# A nanobody against a PadR family regulator

The starting design was a nanobody that set CDR2 against a helical face of its target, a PadR family transcriptional regulator from Actinomycetes, and CDR3 against neighbouring strands and a loop. All structures and binding outcomes here were computed, and none came from an assay.

Target: MEPGVTGKTDAGKAESQLRKGVLEYCVLALLRDGPRYGVELLGVLGAVRVMATSQGTIYPLLARLRRDGLVDTSWQESPSGPPRRYYALTASGRTALEEFITIWPYFRDAVDSFIADTPGDSA

Starting nanobody: EVKLVESGGGLVQPGGSLRLSCAASGSTSPPNIMGWYRQTPGKQRDLVADIYSSGYADYGDSVKGRFTISRDNTKNTVYLQMNSLKPEDTAVYYCYGEYSNGDAYWGQGTQVTVSS

Here is the predicted structure of the unmutated complex.
């Protein structure tokens, strides 16, 4: 009656692991068109159910991306409030994103191929 | 009104140590991130260290292994233990706090001078 009630199910664990594997590149993609601050990134990811994440996840990720040279930070003044820390892609960050974009369709198609044993509806 | 007050700066010889502290007040919620930047004349402020309310810490490459950041969430206070100080560590050190809405606040800065 209650499959997977013992805390996290394999499906819930799998979703979390999938998100962890791609979240970095989703963040880089969100920075493609200009700088964003951390709360803004959290909000945009939160609007997509499977990509929703927390401050406890996104801020360590952003710190690692900065250490790895994929993003830079800057402080920008707000018109009516305190400044905010913005994140922006570096040249290396843009290259990493482009590499992921190139690889992702192949990876996606391979996974779909392995799991596409759905009766009567595979195209 | 959010206010950040640094203390602990000063003059020290190479190889010496200093401990900076910074207390945040004036908000009903604690800062999500507290940290330190430093600035020398004519340069941008550079990240020294961040620490999150969780205790996760991040360091600039030039200070890793020599500096340790810590925080006391009950006092909204961040500390920077600076060991093995070098002349290139000479700078104005600014505390900052970033809150859950993304707004950040800065202290007025404290001078650290490493000279023989």
């Amino acid at each position: 009656m209650e499959p997977g009630v013992t805390g996290k199910t394999d499906a819930g664990k799998a979703e979390s692991q999938l998100r962890k594997g791609v979240l970095e590149y989703c963040v880089l993609a969100l920075l493609r068109d200009g700088p964003r601050y951390g709360v803004e990134l959290l909000g945009v990811l939160g609007a997509v159910r499977v990509m929703a994440t927390s401050q406890g996840t996104i801020y360590p990720l952003l710190a690692r991306l900065r250490r790895d040279g994929l993003v830079d930070t800057s402080w920008q003044e707000s018109p009516s409030g305190p400044p905010r820390r913005y994140y922006a892609l570096t040249a290396s960050g843009r290259t990493a994103l482009e590499e992921f974009i190139t690889i992702w369709p192949y990876f996606r198609d391979a996974v779909d191929s392995f799991i596409a044993d759905t009766p009567g509806d595979s195209a | 009104e959010v206010k950040l007050v640094e203390s602990g700066g000063g003059l020290v010889q190479p190889g010496g140590s200093l401990r900076l502290s910074c207390a945040a007040s004036g908000s009903t919620s604690p800062p999500n991130i507290m940290g330190w930047y430093r600035q020398t004349p004519g340069k941008q402020r550079d990240l020294v260290a961040d620490i999150y309310s969780s205790g996760y810490a991040d360091y600039g490459d030039s200070v890793k292994g020599r500096f340790t950041i810590s925080r006391d969430n009950t006092k909204n206070t961040v500390y920077l233990q600076m060991n093995s100080l070098k002349p290139e560590d000479t700078a104005v050190y600014y505390c900052y706090g970033e809150y859950s809405n993304g707004d950040a606040y800065w202290g007025q800065g404290t001078q650290v001078t490493v000279s023989s």

Residues are numbered sequentially along each chain, not by an antibody scheme. Binder Y52 and Y56 lay on the helix around target P60, while binder Y37, Y96 and W106 gathered at target W75. Acidic binder residues paired with target R66, R67, R84 and R85. Every substitution below was made in the binder.

## Around target Q55 and R85

The first candidate was N32→L/Y59→K. N32 had hydrogen-bonded to target Q55, and binder Y59 had grazed target R66. In silico, the pair lowered affinity. No reliable binding mode emerged. Leucine cannot make the side-chain hydrogen bond, and lysine may have been repelled by the arginine.

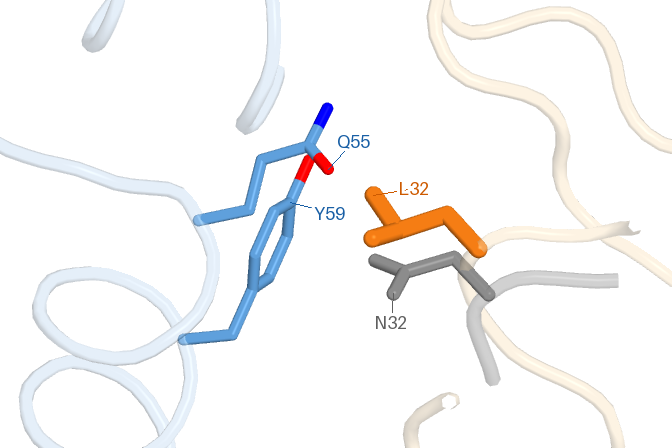
N32→L beside target Q55 and Y59, with the old side chain gray, the new one orange and target residues blue. Each close-up shows one of several predicted models, with close polar atoms joined by dashes; the text counts only contacts that most of the models share.

Y96→R/E98→N replaced a tyrosine that contacted target W75 and R85 and a glutamate salt-bridged to R85. It greatly weakened predicted binding, and the nanobody could not be placed with confidence. Adding a positive charge while removing a negative one probably made R85 an unwelcome neighbour.

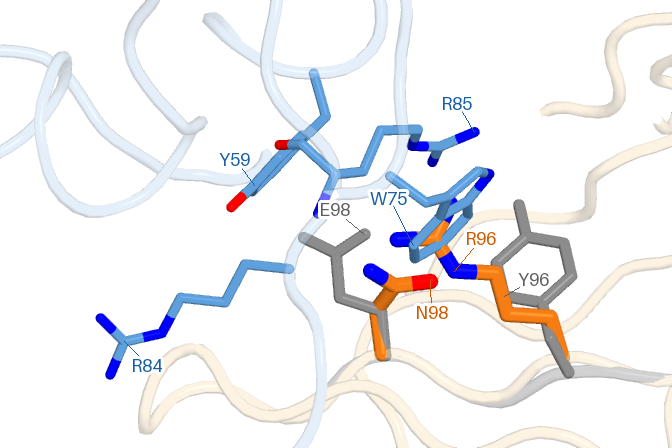
Y96→R/E98→N, overlaid on the earlier pose, near target W75, R84 and R85.

Y96→D/Y105→N changed the same tyrosine and another that rested on target P82. Computed affinity went sharply down, leaving the geometry uncertain. Aspartate offered a charge suited to R85, so the loss of aromatic packing at either site was a plausible cause.

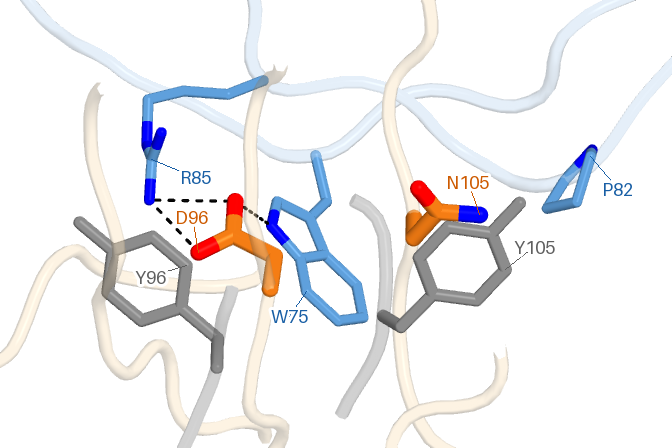
Y96→D/Y105→N with target W75, P82 and R85.

## CDR2 and the target helix

In M34→F/Y56→F, M34 had no lasting target contact, while Y56 lay against target P60 and A63 and hydrogen-bonded to R67. This was probably a better binder, by prediction, and became the running best. F56 kept the packing without the hydrogen bond, and F34 stayed off the target. The nonpolar patch may have needed only the ring, although F34 could have helped from within the fold.

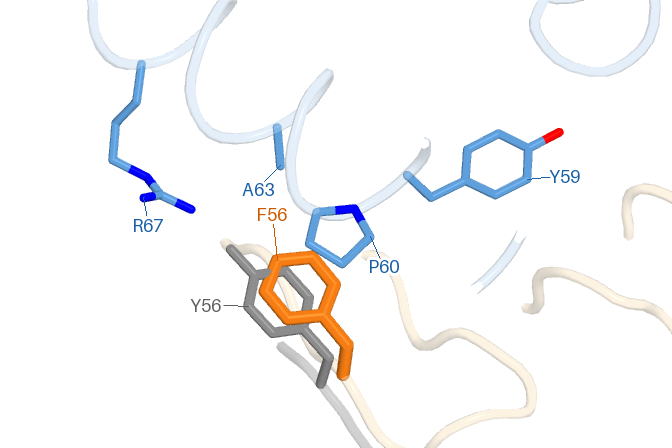
Y56→F with target Y59, P60, A63 and R67.

D50→Q/Y52→H altered an aspartate paired with target R85 and a ring lying on target Y59. When introduced into the running best, it severely impaired modelled binding. No dependable complex formed. Glutamine lacks the charge, and histidine offers a smaller, more polar ring.

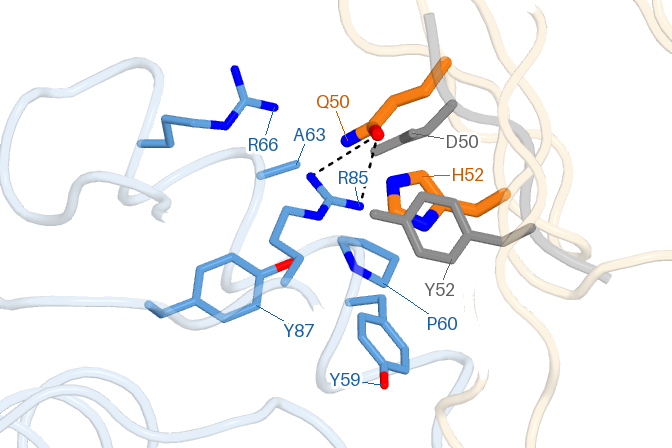
D50→Q/Y52→H near target Y59, P60 and R85.

Next came Y59→I/D103→N. The backbone of binder Y59 had hydrogen-bonded to target R66, and D103 had touched P82 and formed a salt bridge with R84. In silico, affinity fell. The backbone bond shifted to R67, while N103 stayed on P82 but held R84 through a neutral hydrogen bond. Losing the charge pair may explain the decline.

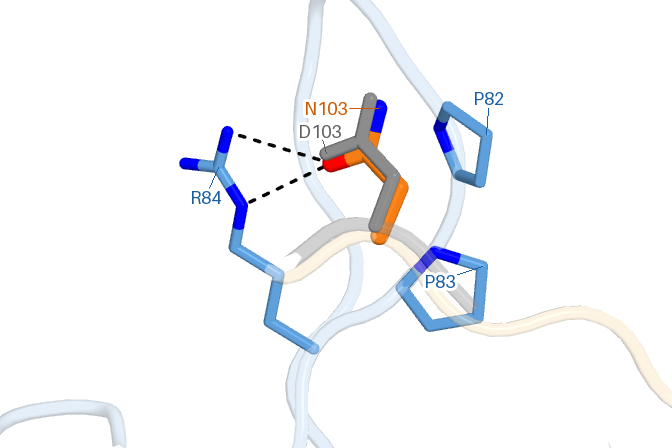
D103→N with target P82, P83 and R84.

## The CDR2 and CDR3 loops

S54→T/N101→D changed a serine without a steady target contact and an asparagine whose backbone bonded to target R84. It improved predicted binding and became the running best. T54 brushed target G56, and D101 kept the backbone bond. The extra methyl group or negative charge might have helped, but these small contact changes did not settle why.

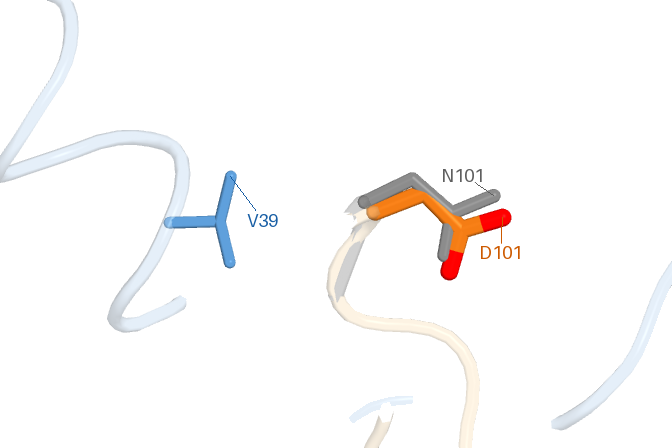
N101→D near target V39.

D50→Q/Y52→F revisited the partners of target R85 and Y59. Computed affinity dropped steeply, with no trustworthy pose. Binding suffered even with a tyrosine-like ring at 52, casting suspicion on D50→Q, shared with the histidine candidate. A need for the Y52 hydroxyl remained possible.

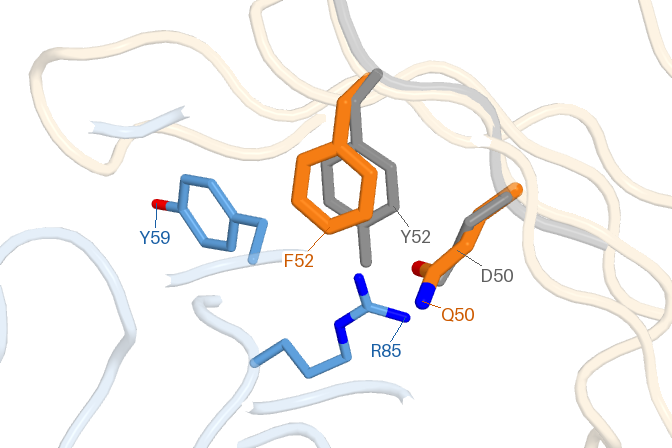
D50→Q/Y52→F, overlaid on the earlier pose, with target Y59 and R85.

A57→I/D101→N enlarged a residue with no stable target contact and restored asparagine where the backbone held target R84. The prediction marked it as a likely better binder, and it became the running best, retaining F34, T54 and F56. I57 remained off the target, and the bond at 101 persisted.

Elsewhere, binder Y96 gained a hydrogen bond to target W75 and packing on R85, and E98 regained its salt bridge to R85. Binder Y37 lost a hydrogen bond to W75, A104 its packing there, and L47 its contact with R66. The gain may have reflected this resettling, which could not be assigned to either substitution.

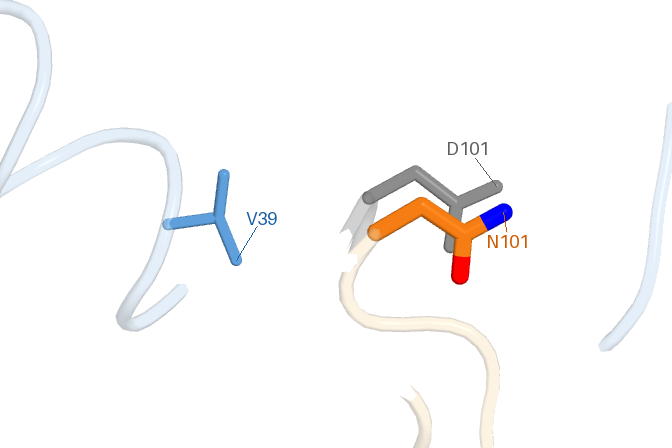
D101→N near target V39.

I33→R/T54→L replaced an isoleucine resting on target Y59 and a threonine skimming Q55 and G56. In this background it badly impaired predicted binding, and the orientation was unresolved. Arginine brought charge to a hydrophobic contact on an arginine-rich face, and leucine may have crowded the helix.

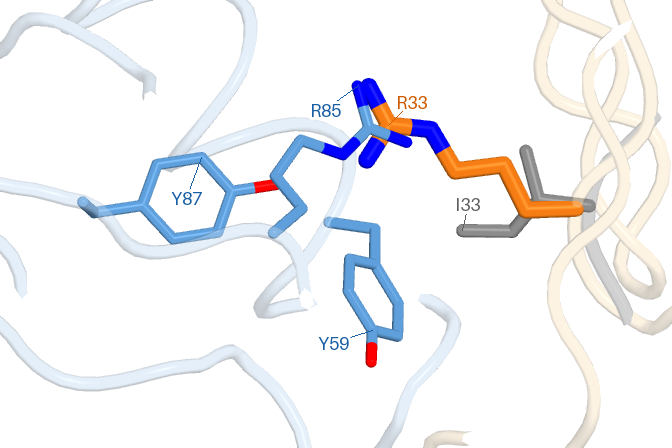
I33→R, overlaid on the earlier pose, with target Y59, R85 and Y87.

Y96→R/A104→F changed the tyrosine against target W75 and R85 and an alanine bonded backbone to backbone with P83. In silico, affinity was far lower, and no convincing complex remained. Arginine again faced a like charge, while phenylalanine may have been too bulky to let the backbones meet.

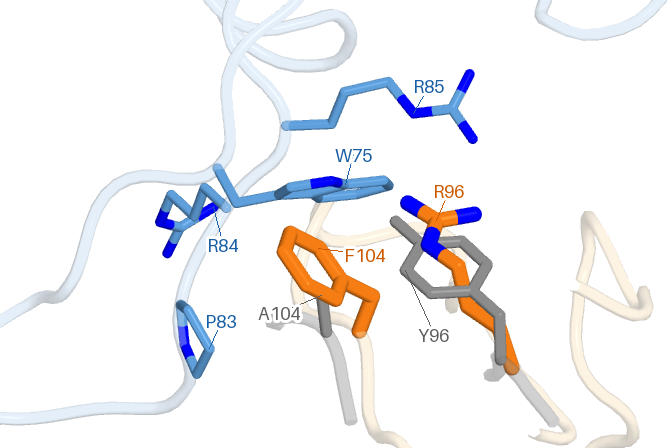
Y96→R/A104→F with target W75, P83, R84 and R85.

## From the helix to the proline loop

N32→D/F56→Y altered the partner of target Q55 and the ring on P60 and A63. It weakened modelled binding. D32 still bonded to Q55, and Y56 recovered its hydrogen bond to R67, so lost contacts did not explain the result. Stripping water from the new polar groups may have cost more than their bonds returned.

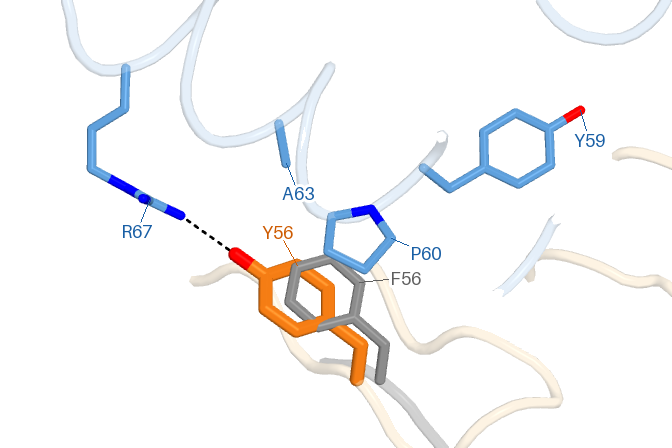
F56→Y with target Y59, P60, A63 and R67.

D58→G/Y105→F changed an aspartate that touched target A63 and paired with R66 and R67, along with the ring on P82. Computed affinity went far down, and the placement became unreliable. Since phenylalanine preserved the ring, losing the carboxylate was the likelier cause.

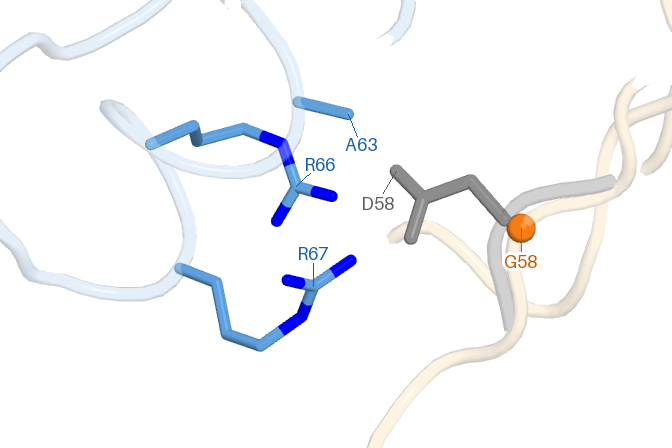
D58→G, overlaid on the earlier pose, with target A63, R66 and R67.

F56→Y/A104→H combined changes at the ring on target P60 and A63 and the backbone link to P83. It was predicted to be a much worse binder, without a well-defined pose. The other candidate restoring Y56 had stayed in place, suggesting that histidine, like phenylalanine, was too large at 104.

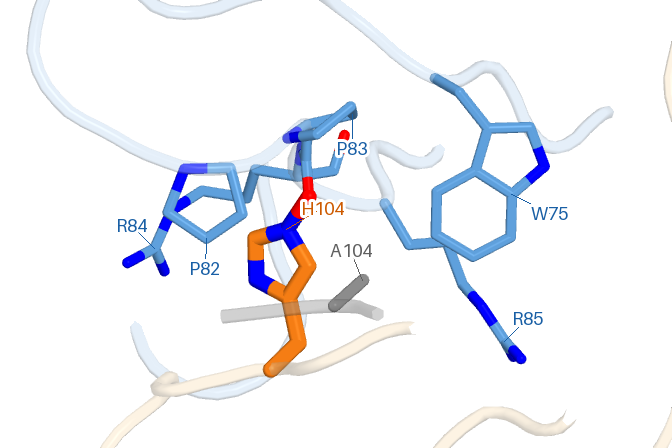
A104→H with target W75, P82, P83, R84 and R85.

T54→S/F56→Y restored starting residues at the light contact with target Q55 and G56 and the packing on P60 and A63. Introduced together, they impaired predicted binding. S54 lost touch with the target, while Y56 again bonded to R67. Every return to tyrosine had fared worse, consistent with a preference for phenylalanine, although that change was never tested alone.

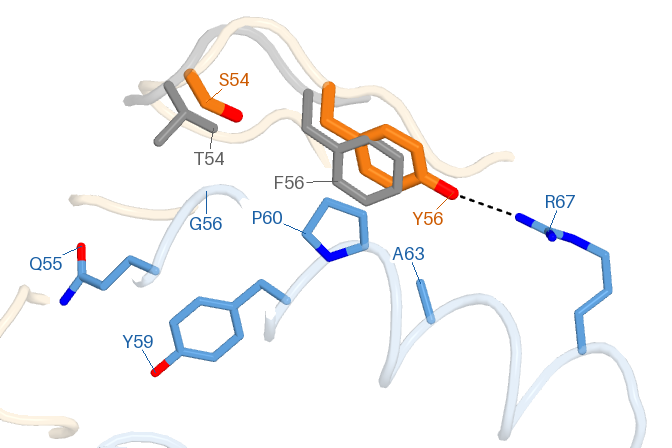
T54→S/F56→Y near target Q55, G56, P60, A63 and R67.

E98→Y/D103→Y replaced the acids paired with target R85 and R84, the latter also touching P82. In silico, affinity fell greatly, and no binding mode could be trusted. The bulky neutral rings probably could not replace the salt bridges.

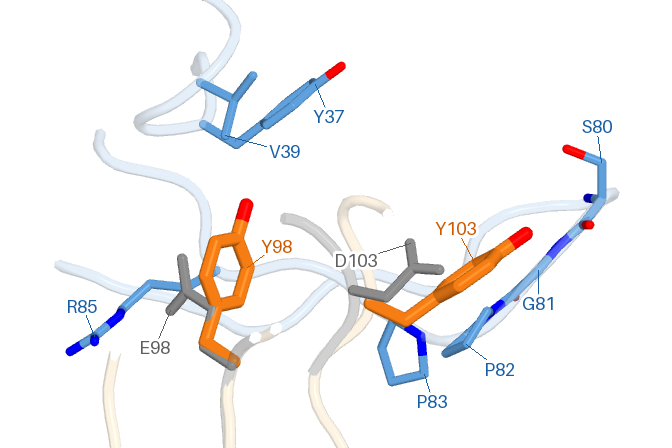
E98→Y/D103→Y, overlaid on the earlier pose, near target P82, P83 and R85.

## The whole interface

The best design overall carried M34→F/S54→T/Y56→F/A57→I. It was predicted to bind far better than the start, with a confidently modelled interface.

Final nanobody: EVKLVESGGGLVQPGGSLRLSCAASGSTSPPNIFGWYRQTPGKQRDLVADIYSTGFIDYGDSVKGRFTISRDNTKNTVYLQMNSLKPEDTAVYYCYGEYSNGDAYWGQGTQVTVSS

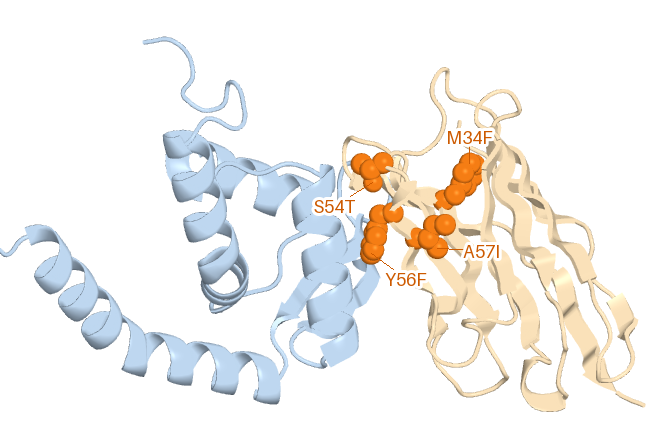
The final complex, with the target pale blue, the binder pale orange and side chains that differ from the start as orange spheres.

Because substitutions came in pairs, preferences at single positions remained inferences. The predictions favored acidic binder residues facing the target's arginines: D50 and E98 at R85, D58 at R66 and R67, and D103 at R84. They also favored hydrophobic and aromatic packing, with I33 and Y52 on target Y59, F56 on P60 and A63, Y96 on W75 and R85, and Y105 on P82. Binder Y37 and W106, never varied, completed the contact with W75.

At the margins, the favored design kept a neutral hydrogen-bonding N32 for target Q55, a modest T54, and a small A104 beside P83. F34 and I57 accompanied gains without steadily touching the target. The predictions argued against neutralizing the interface acids, adding positive charge near the arginines, giving up the ring at 96, or enlarging 104.